The target is a bacterial DUF5615 domain-containing protein, or possibly one domain of it. The site combines a largely nonpolar helical face with a neighbouring strand, which offers backbone hydrogen bonds and is lined with basic side chains.

Target sequence: MKLLLEMNLSPEWGPVLATVGWQAIHWSTVGKATAADTEIMAWAKASGYIVFTNDLDFGALLHATGAHAPSVIQIRGEDIRTASAGMVVISALQAALQDLAAGALVTIDPRKMRISMLPLRPTSL

The starting design is a 63-residue minibinder: QSELEREFERILMKFIMKIASAIAEWRARRAAGEGEGEEYLYFEPASDMSEEEREITRRYLRQ

Modelled complex:
């Protein structure tokens, strides 16, 4: 599984995700730190990456566009450090692997998890 | 290191199986037409982890 860490996530997530066999790259190694969210999403779709973020904007883009890809993983909470959130995030990603491969928005909260299959809005008639 | 890794993997597998079971149940309900729209898989992972499990996780992931 290939994950793209957007600019707001700590690069320390990379080694943590590698512990379970996932490839993760940080956006800072791909493009400009000032890149628009739409550019990041387009690159992730074209390159076969799942976007990992703590920002609601990427989910909002999936809603607004009705896109089928990329899949997005949103982590929410007051403490998103790897030592605190790592077990929850890793276990959720592994359990939802097939959904993420098919196109999904996965939201991970300290008290709940949500999976929404893409597209997030009905196909336009 | 190998004992810490084995303990981490045991805890990890426990939570993977718990979440996978919840997802499988959710999919079965959708296939039967019982669920619609967005659906939350409710669980409280922070309250489900013992302090020992949290410490093992913290130690392993900080390496």
């Amino acid at each position: 599984m290939k994950l793209l860490l957007e600019m707001n996530l700590s690069p320390e997530w990379g080694p943590v995700l590698a512990t379970v066999g996932w490839q993760a790259i940080h956006w800072s190694t791909v493009g400009k730190a000032t890149a628009a969210d739409t550019e990041i999403m387009a690159w992730a779709k074209a390159s076969g990456y799942i976007v990992f973020t703590n920002d609601l904007d990427f989910g909002a883009l999936l809603h607004a566009t009705g896109a089928h890809a990329p899949s997005v993983i949103q982590i929410r909470g007051e403490d998103i450090r790897t030592a605190s959130a790592g077990m929850v995030v890793i276990s959720a990603l592994q359990a939802a692997l097939q959904d993420l491969a098919a196109g999904a928005l996965v939201t991970i909260d300290p008290r709940k998890m949500r999976i929404s299959m893409l597209p997030l809005r009905p196909t336009s008639l | 290191q190998s004992e810490l890794e084995r303990e981490f993997e045991r805890i990890l597998m426990k939570f993977i199986m718990k979440i996978a079971s919840a997802i499988a149940e959710w999919r079965a309900r959708r296939a039967a037409g019982e669920g619609e729209g967005e659906e939350y898989l409710y669980f409280e992972p922070a309250s489900d982890m013992s302090e020992e499990e949290r410490e093992i996780t913290r130690r392993y992931l900080r390496q």

All structures and binding effects described here are computed, and however reasonable they look, none has been measured.

The binder's first helix lays F8, I11, L12 and F15 around target M87, continues along the helical face with I16, I19 and I23, and places R27 in a salt bridge with target D99. Binder residues 38 to 43 follow the target strand, while L61 in the second helix rests against target V16 and G86. Each candidate is made from the best design so far, the template, and compared with it.

F15->S + F43->D gives a poorer predicted binder. Serine gains a hydrogen bond to target S91 but gives up the ring's contact with M87, and aspartate loses the packing against target K112 and M113. The backbone pairing also changes, as binder L41 releases target M113 and binder Y40 bonds to target I115. Either lost ring could be responsible.

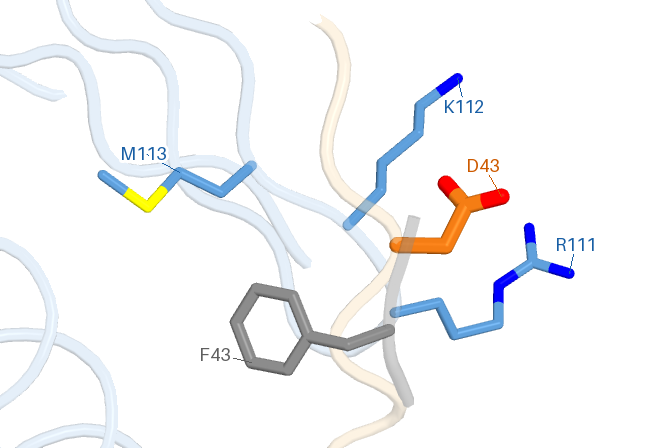
F43->D near target R111, K112 and M113, with the old side chain gray, the new one orange and target residues blue. Each close-up shows one of several predicted models, with close polar atoms joined by dashes; the text goes by what most predictions agree on, which may be fewer bonds.

I23->V + R27->Y is also a poorer predicted binder, and it cannot be placed reliably on the target. In the template, I23 lies against target A95, A96 and I115, and R27 pairs with target D99. Shortening one and removing the other's charge probably loosens this end of the helix.

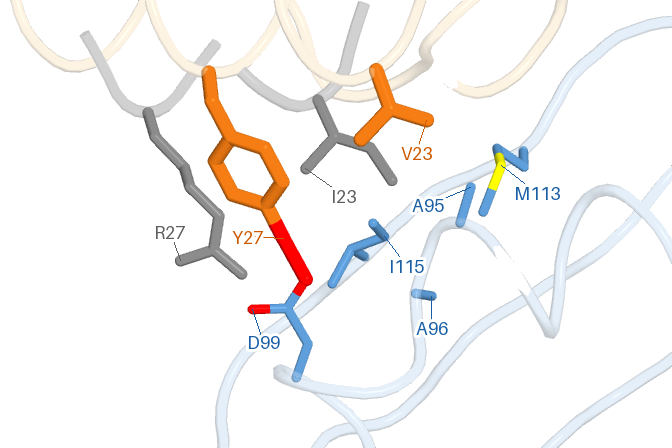
I23->V and R27->Y with target A95, A96, D99 and I115.

With F8->R + R62->E, the candidate is a much poorer predicted binder, again with no dependable placement. Binder R62 has no steady contact to lose, whereas F8 covers target M87. I suspect the charge introduced beside that methionine, although the two changes are not separated.

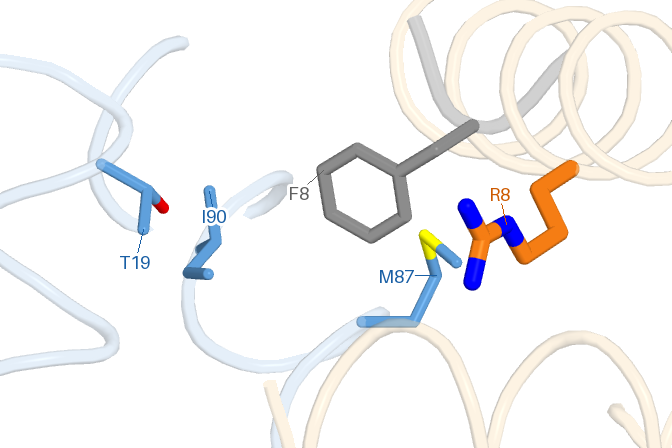
F8->R beside target T19, M87 and I90.

R27->Q + L41->P + Y42->L + F43->M makes a much poorer predicted binder, whose position on the target is uncertain. Glutamine cannot keep the salt bridge to target D99. Proline lacks an amide hydrogen and restricts the chain just where binder L41 makes a backbone bond to target M113, so two attachment points may be failing together.

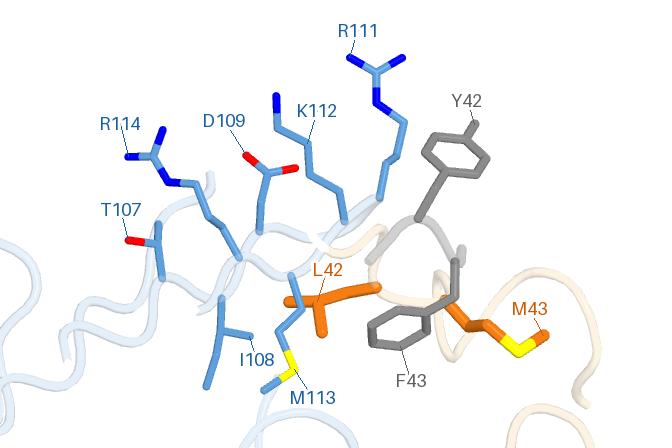
Y42->L and F43->M laid onto the template's pose, near target R111, K112, M113 and R114.

E38->L + F43->Q leaves predicted binding about the same. Position 38 exchanges its salt bridge with target R114 for packing and a backbone bond at I115, while Q43 makes no lasting contact. Binder Y40 and L41 also lose interactions, but W26 reaches target D99 and M117. Gains and losses seem to cancel, and the starting design remains the template.

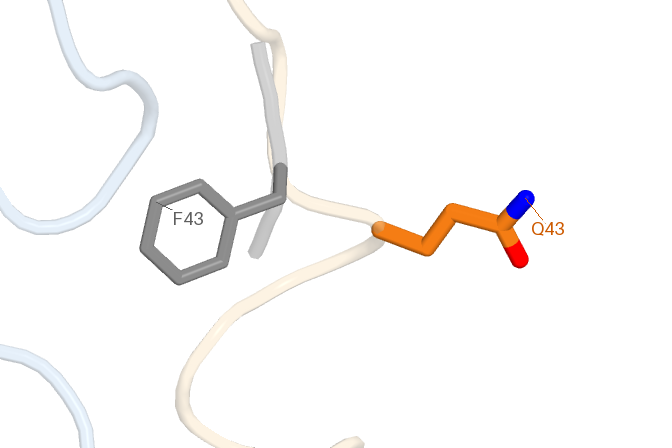
F43->Q, with the old binder laid onto the new pose.

F15->N + S47->L yields a better predicted binder, and both changes are carried forward. The contacts do little to explain it: N15 only grazes target M87 and S91, and L47 brushes target V88 as binder P45 leaves it. Evidently the ring at position 15 is dispensable in this combination. In the new template, binder F43 and L41 make backbone bonds to target M113 and I115, respectively.

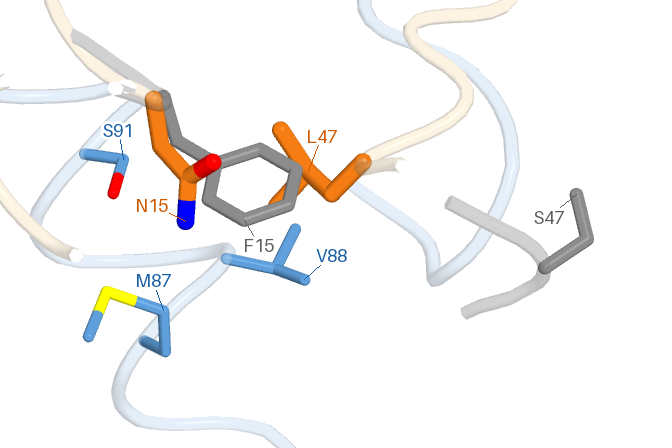
F15->N and S47->L with target M87, V88 and S91.

The candidate N15->E + S21->R + F43->V + T57->S is neither a better nor a poorer predicted binder, and is not kept. E15 stays marginal, R21 has no steady partner, and S57 still meets target M87. Valine at 43 loses side-chain packing on target M113 yet keeps the backbone bond, which hints that the main chain matters more than the ring here.

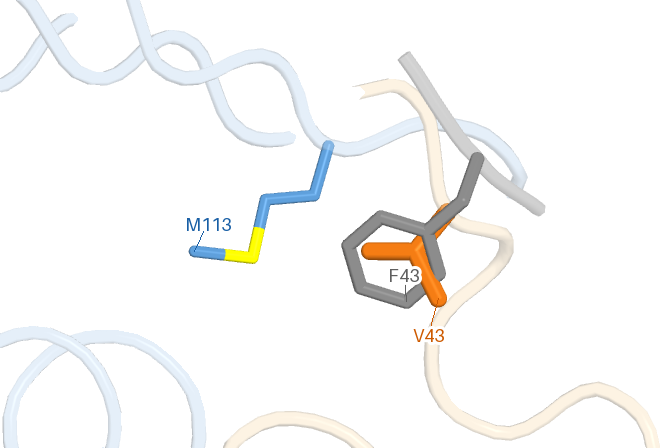
F43->V beside target M113.

A poorer predicted binder comes from R27->F + L61->Y. Both rings find partners: F27 lies against target M117, and Y61 adds target T82 and A83 to the leucine's contacts. The salt bridge to target D99 is gone, however. The added surface may not repay that loss, or tyrosine may fit less comfortably than leucine.

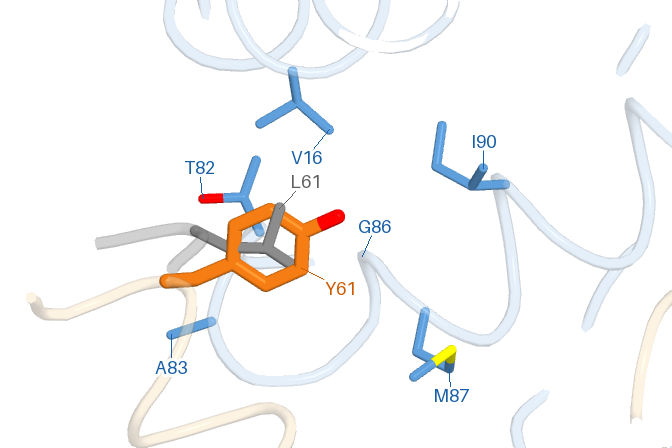
L61->Y among target V16, T82, A83 and G86.

L12->V + R30->M + M49->F + R58->H is a much poorer predicted binder, with no well-defined complex. In the template, L12 spans target M87, I90 and S91, and M49 also leans on M87, while R30 and R58 contribute little contact. A shorter, beta-branched residue at 12 and a rigid ring at 49 could each disturb the cluster around that methionine.

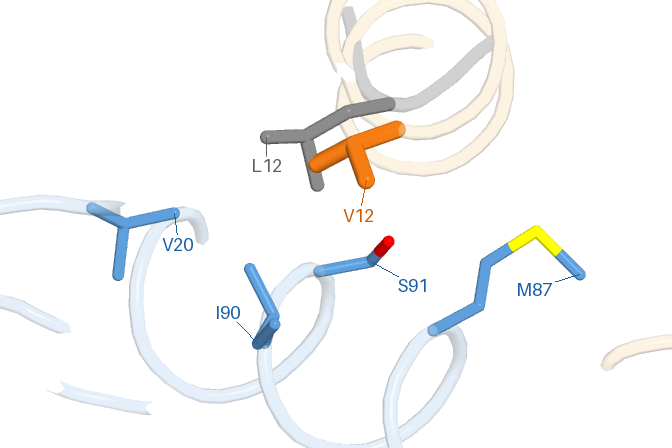
L12->V with target M87, I90 and S91.

I23->V + Y40->M produces a much poorer predicted binder. Methionine retains the tyrosine's contacts with target R114 and S116, but valine loses target A95 and A96 and scarcely reaches I115. The contacts therefore point to position 23, where a single carbon may matter. Both candidates carrying V23 have fared badly, though neither tests it alone.

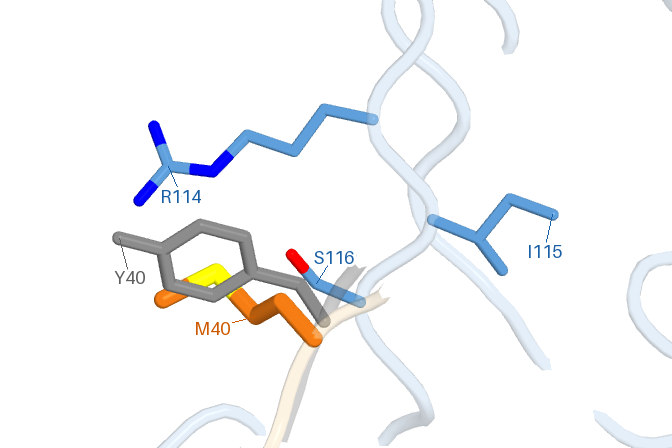
Y40->M beside target R114, I115 and S116.

With I16->L + Y40->S we get a poorer predicted binder. Leucine keeps target Q94 and A95 but loses S91, and serine hydrogen-bonds to target S116 but no longer covers R114. Binder L61 also leaves target V16. New contacts from binder W26 and R27 to target M117 and Q98 apparently do not make up for the lost packing.

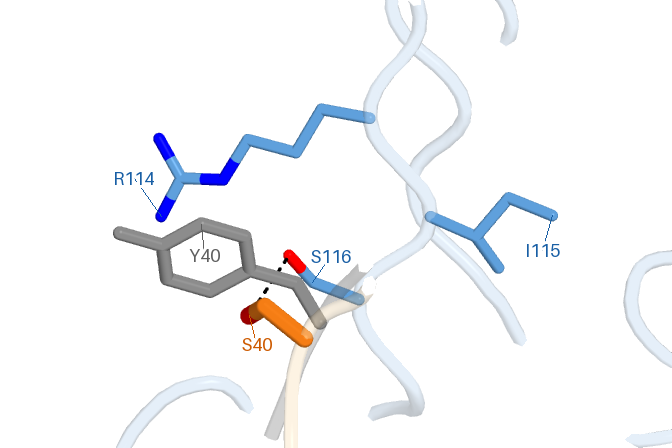
Y40->S beside target R114, I115 and S116.

Y40->N + F43->H likewise gives a poorer predicted binder. N40 only skims target R114, and H43 loses both the backbone bond and the close packing at target M113. With more polar residues at both positions, the binder seems to lose its hold on the target strand.

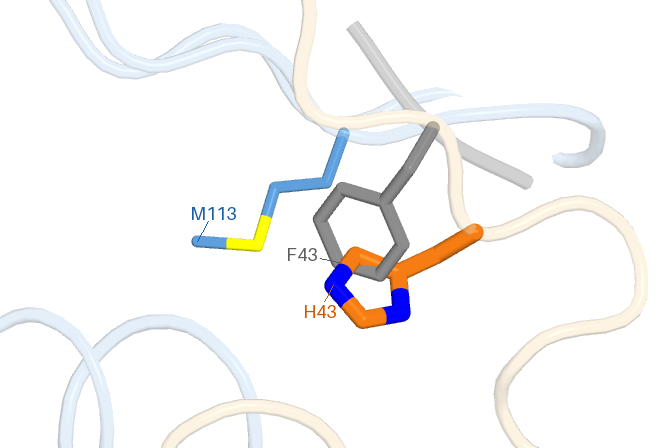
F43->H beside target M113.

After A20->L + L41->V, predicted binding is essentially unchanged, and the template stands. Leucine makes fuller contact with target A95 than alanine does, and the backbone bond from position 41 moves from target I115 to M113. This segment appears able to pair in more than one way at little cost.

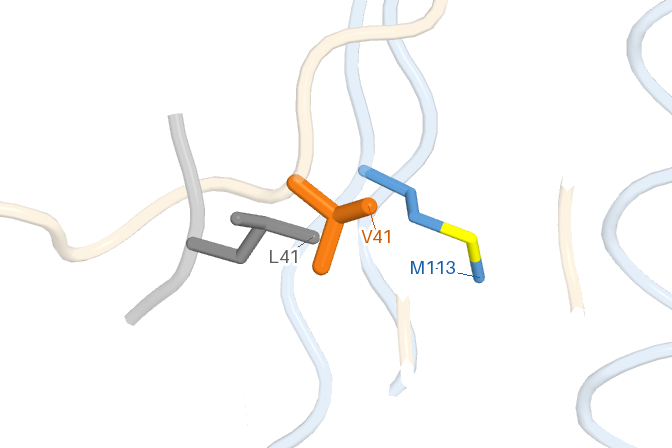
L41->V near target M113, with the old binder laid onto the new pose.

E3->P + A46->E is a better predicted binder and becomes the template. Neither position contacts the target steadily before or after, so any explanation is indirect. Proline is often tolerated at the start of a helix, and glutamate might suit the basic target strand nearby, but those are guesses.

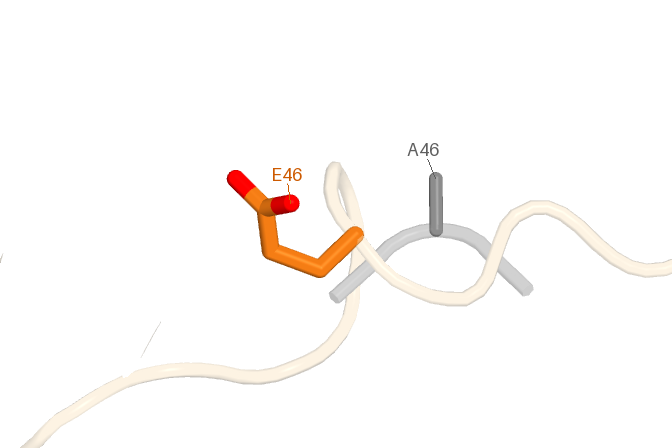
A46->E, with the old binder laid onto the new pose.

L12->N + E39->Q + L61->T + R62->V results in a much poorer predicted binder. The pose shifts, and N12 hydrogen-bonds to target S91 and Q94 while losing I90. Q39 gives up a salt bridge with target R114, T61 hardly reaches target V16, and V62 leaves target A83. Polar groups must shed water to enter an interface, so the new hydrogen bonds probably return too little to offset these losses.

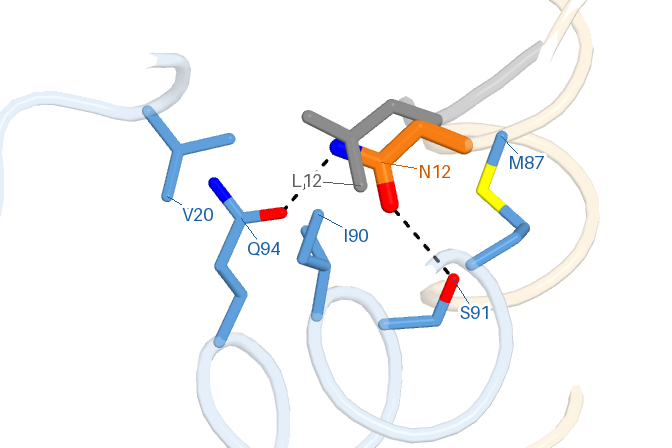
L12->N among target M87, I90, S91 and Q94.

I19->V + F43->Q + L47->W + L61->V is a much poorer predicted binder too, and finds no convincing placement. In this template F43 is nestled among target V88, A92, I108 and P110 to M113, a setting glutamine would probably fill badly. The valines shorten side chains that reach target S91, A92 and A95 (from 19) and V16 and G86 (from 61), while tryptophan adds bulk beside target V88. The blame cannot be apportioned.

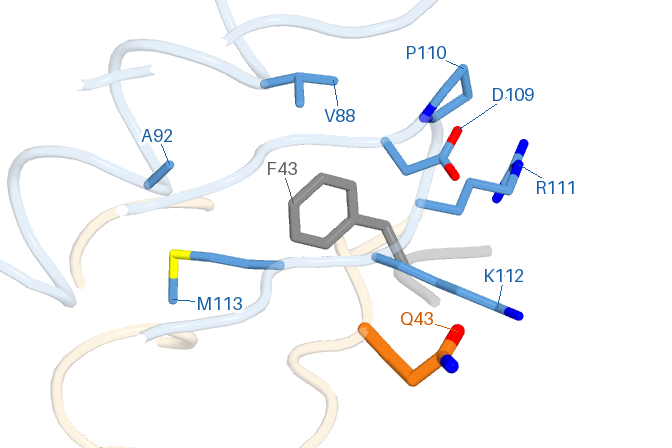
F43->Q with target V88, A92 and P110 to M113.

A20->Q + Y42->P + F43->A + P45->V makes a better predicted binder, and all four changes enter the template. The pose shifts and the strand pairs in a new register, with backbone bonds from binder A43, V45 and L47 to target I115, M113 and R111. Binder P42 rests on target R114, which also forms a salt bridge with binder E44. On the helix, Q20 meets target A95 and N15 hydrogen-bonds to target S91, although I16, I19 and I23 each give up some packing. Replacing proline at 45 with strand-favoring valine frees a backbone amide, and the longer pairing plausibly outweighs the lost F43 ring, but no single change can be credited.

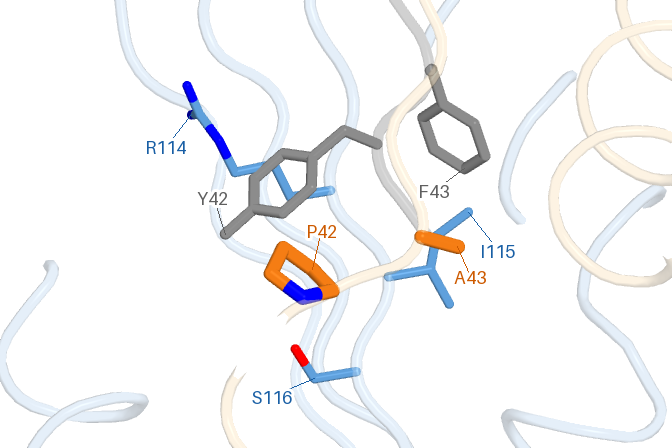
F43->A and Y42->P along target R114, I115 and S116, with the old binder laid onto the new pose.

With F8->Y + E39->D + E44->D + L47->A, the result is a much poorer predicted binder. Y8 still covers target M87, but the pose moves: D39 takes over the salt bridge with target R114, and D44 turns to target R111. A47 loses both the contact with target V88 and the backbone bond to R111, and binder N15 releases target S91. Modest changes seem together to unsettle the strand pairing, even though salt bridges survive.

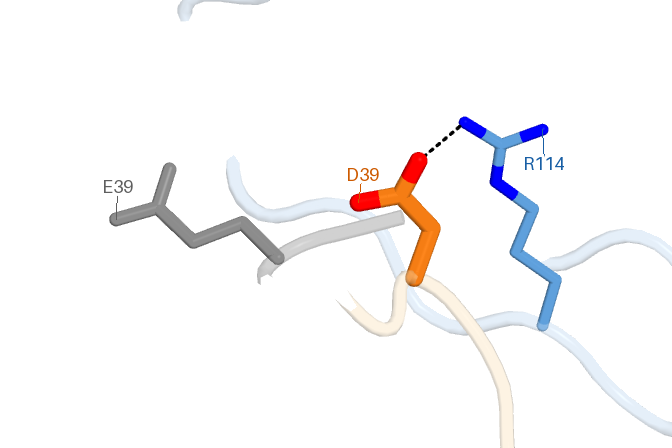
E39->D beside target R114, with the old binder laid onto the new pose.

The best design overall therefore carries E3->P + F15->N + A20->Q + Y42->P + F43->A + P45->V + A46->E + S47->L. It is a much better predicted binder than the start, and its interface is modelled with confidence.

Final sequence: QSPLEREFERILMKNIMKIQSAIAEWRARRAAGEGEGEEYLPAEVELDMSEEEREITRRYLRQ

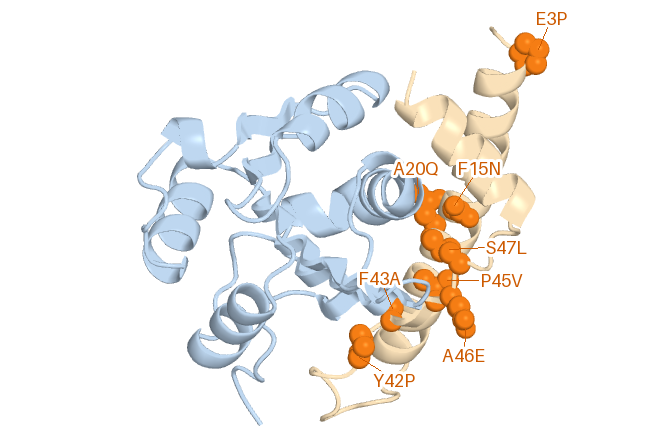
The whole final complex, with the target pale blue, the binder pale orange and side chains that differ from the start as orange spheres.

The predictions favor a binder that grips the helical face with nonpolar side chains and the strand with its backbone. Binder F8, I11, L12 and M49 surround target M87, the isoleucines at 16, 19 and 23 cover the surface from target S91 to A96 and I115, and L61 sits against target A83 and G86. Polar residues fit where they have a partner, with binder N15, R27 and E44 meeting target S91, D99 and R114, respectively. Along the strand, the favored arrangement is a small residue at 43, valine at 45 and leucine at 47, all paired through the main chain.

Since every change was tried in company, the cautions are inferences. The predictions disfavor charged or polar residues at binder positions 8 and 12, shorter side chains at 12, 19, 23, 47 and 61, loss of the arginine at 27, and proline where the backbone must pair. An extra hydrogen bond or a larger ring does not by itself promise better predicted binding.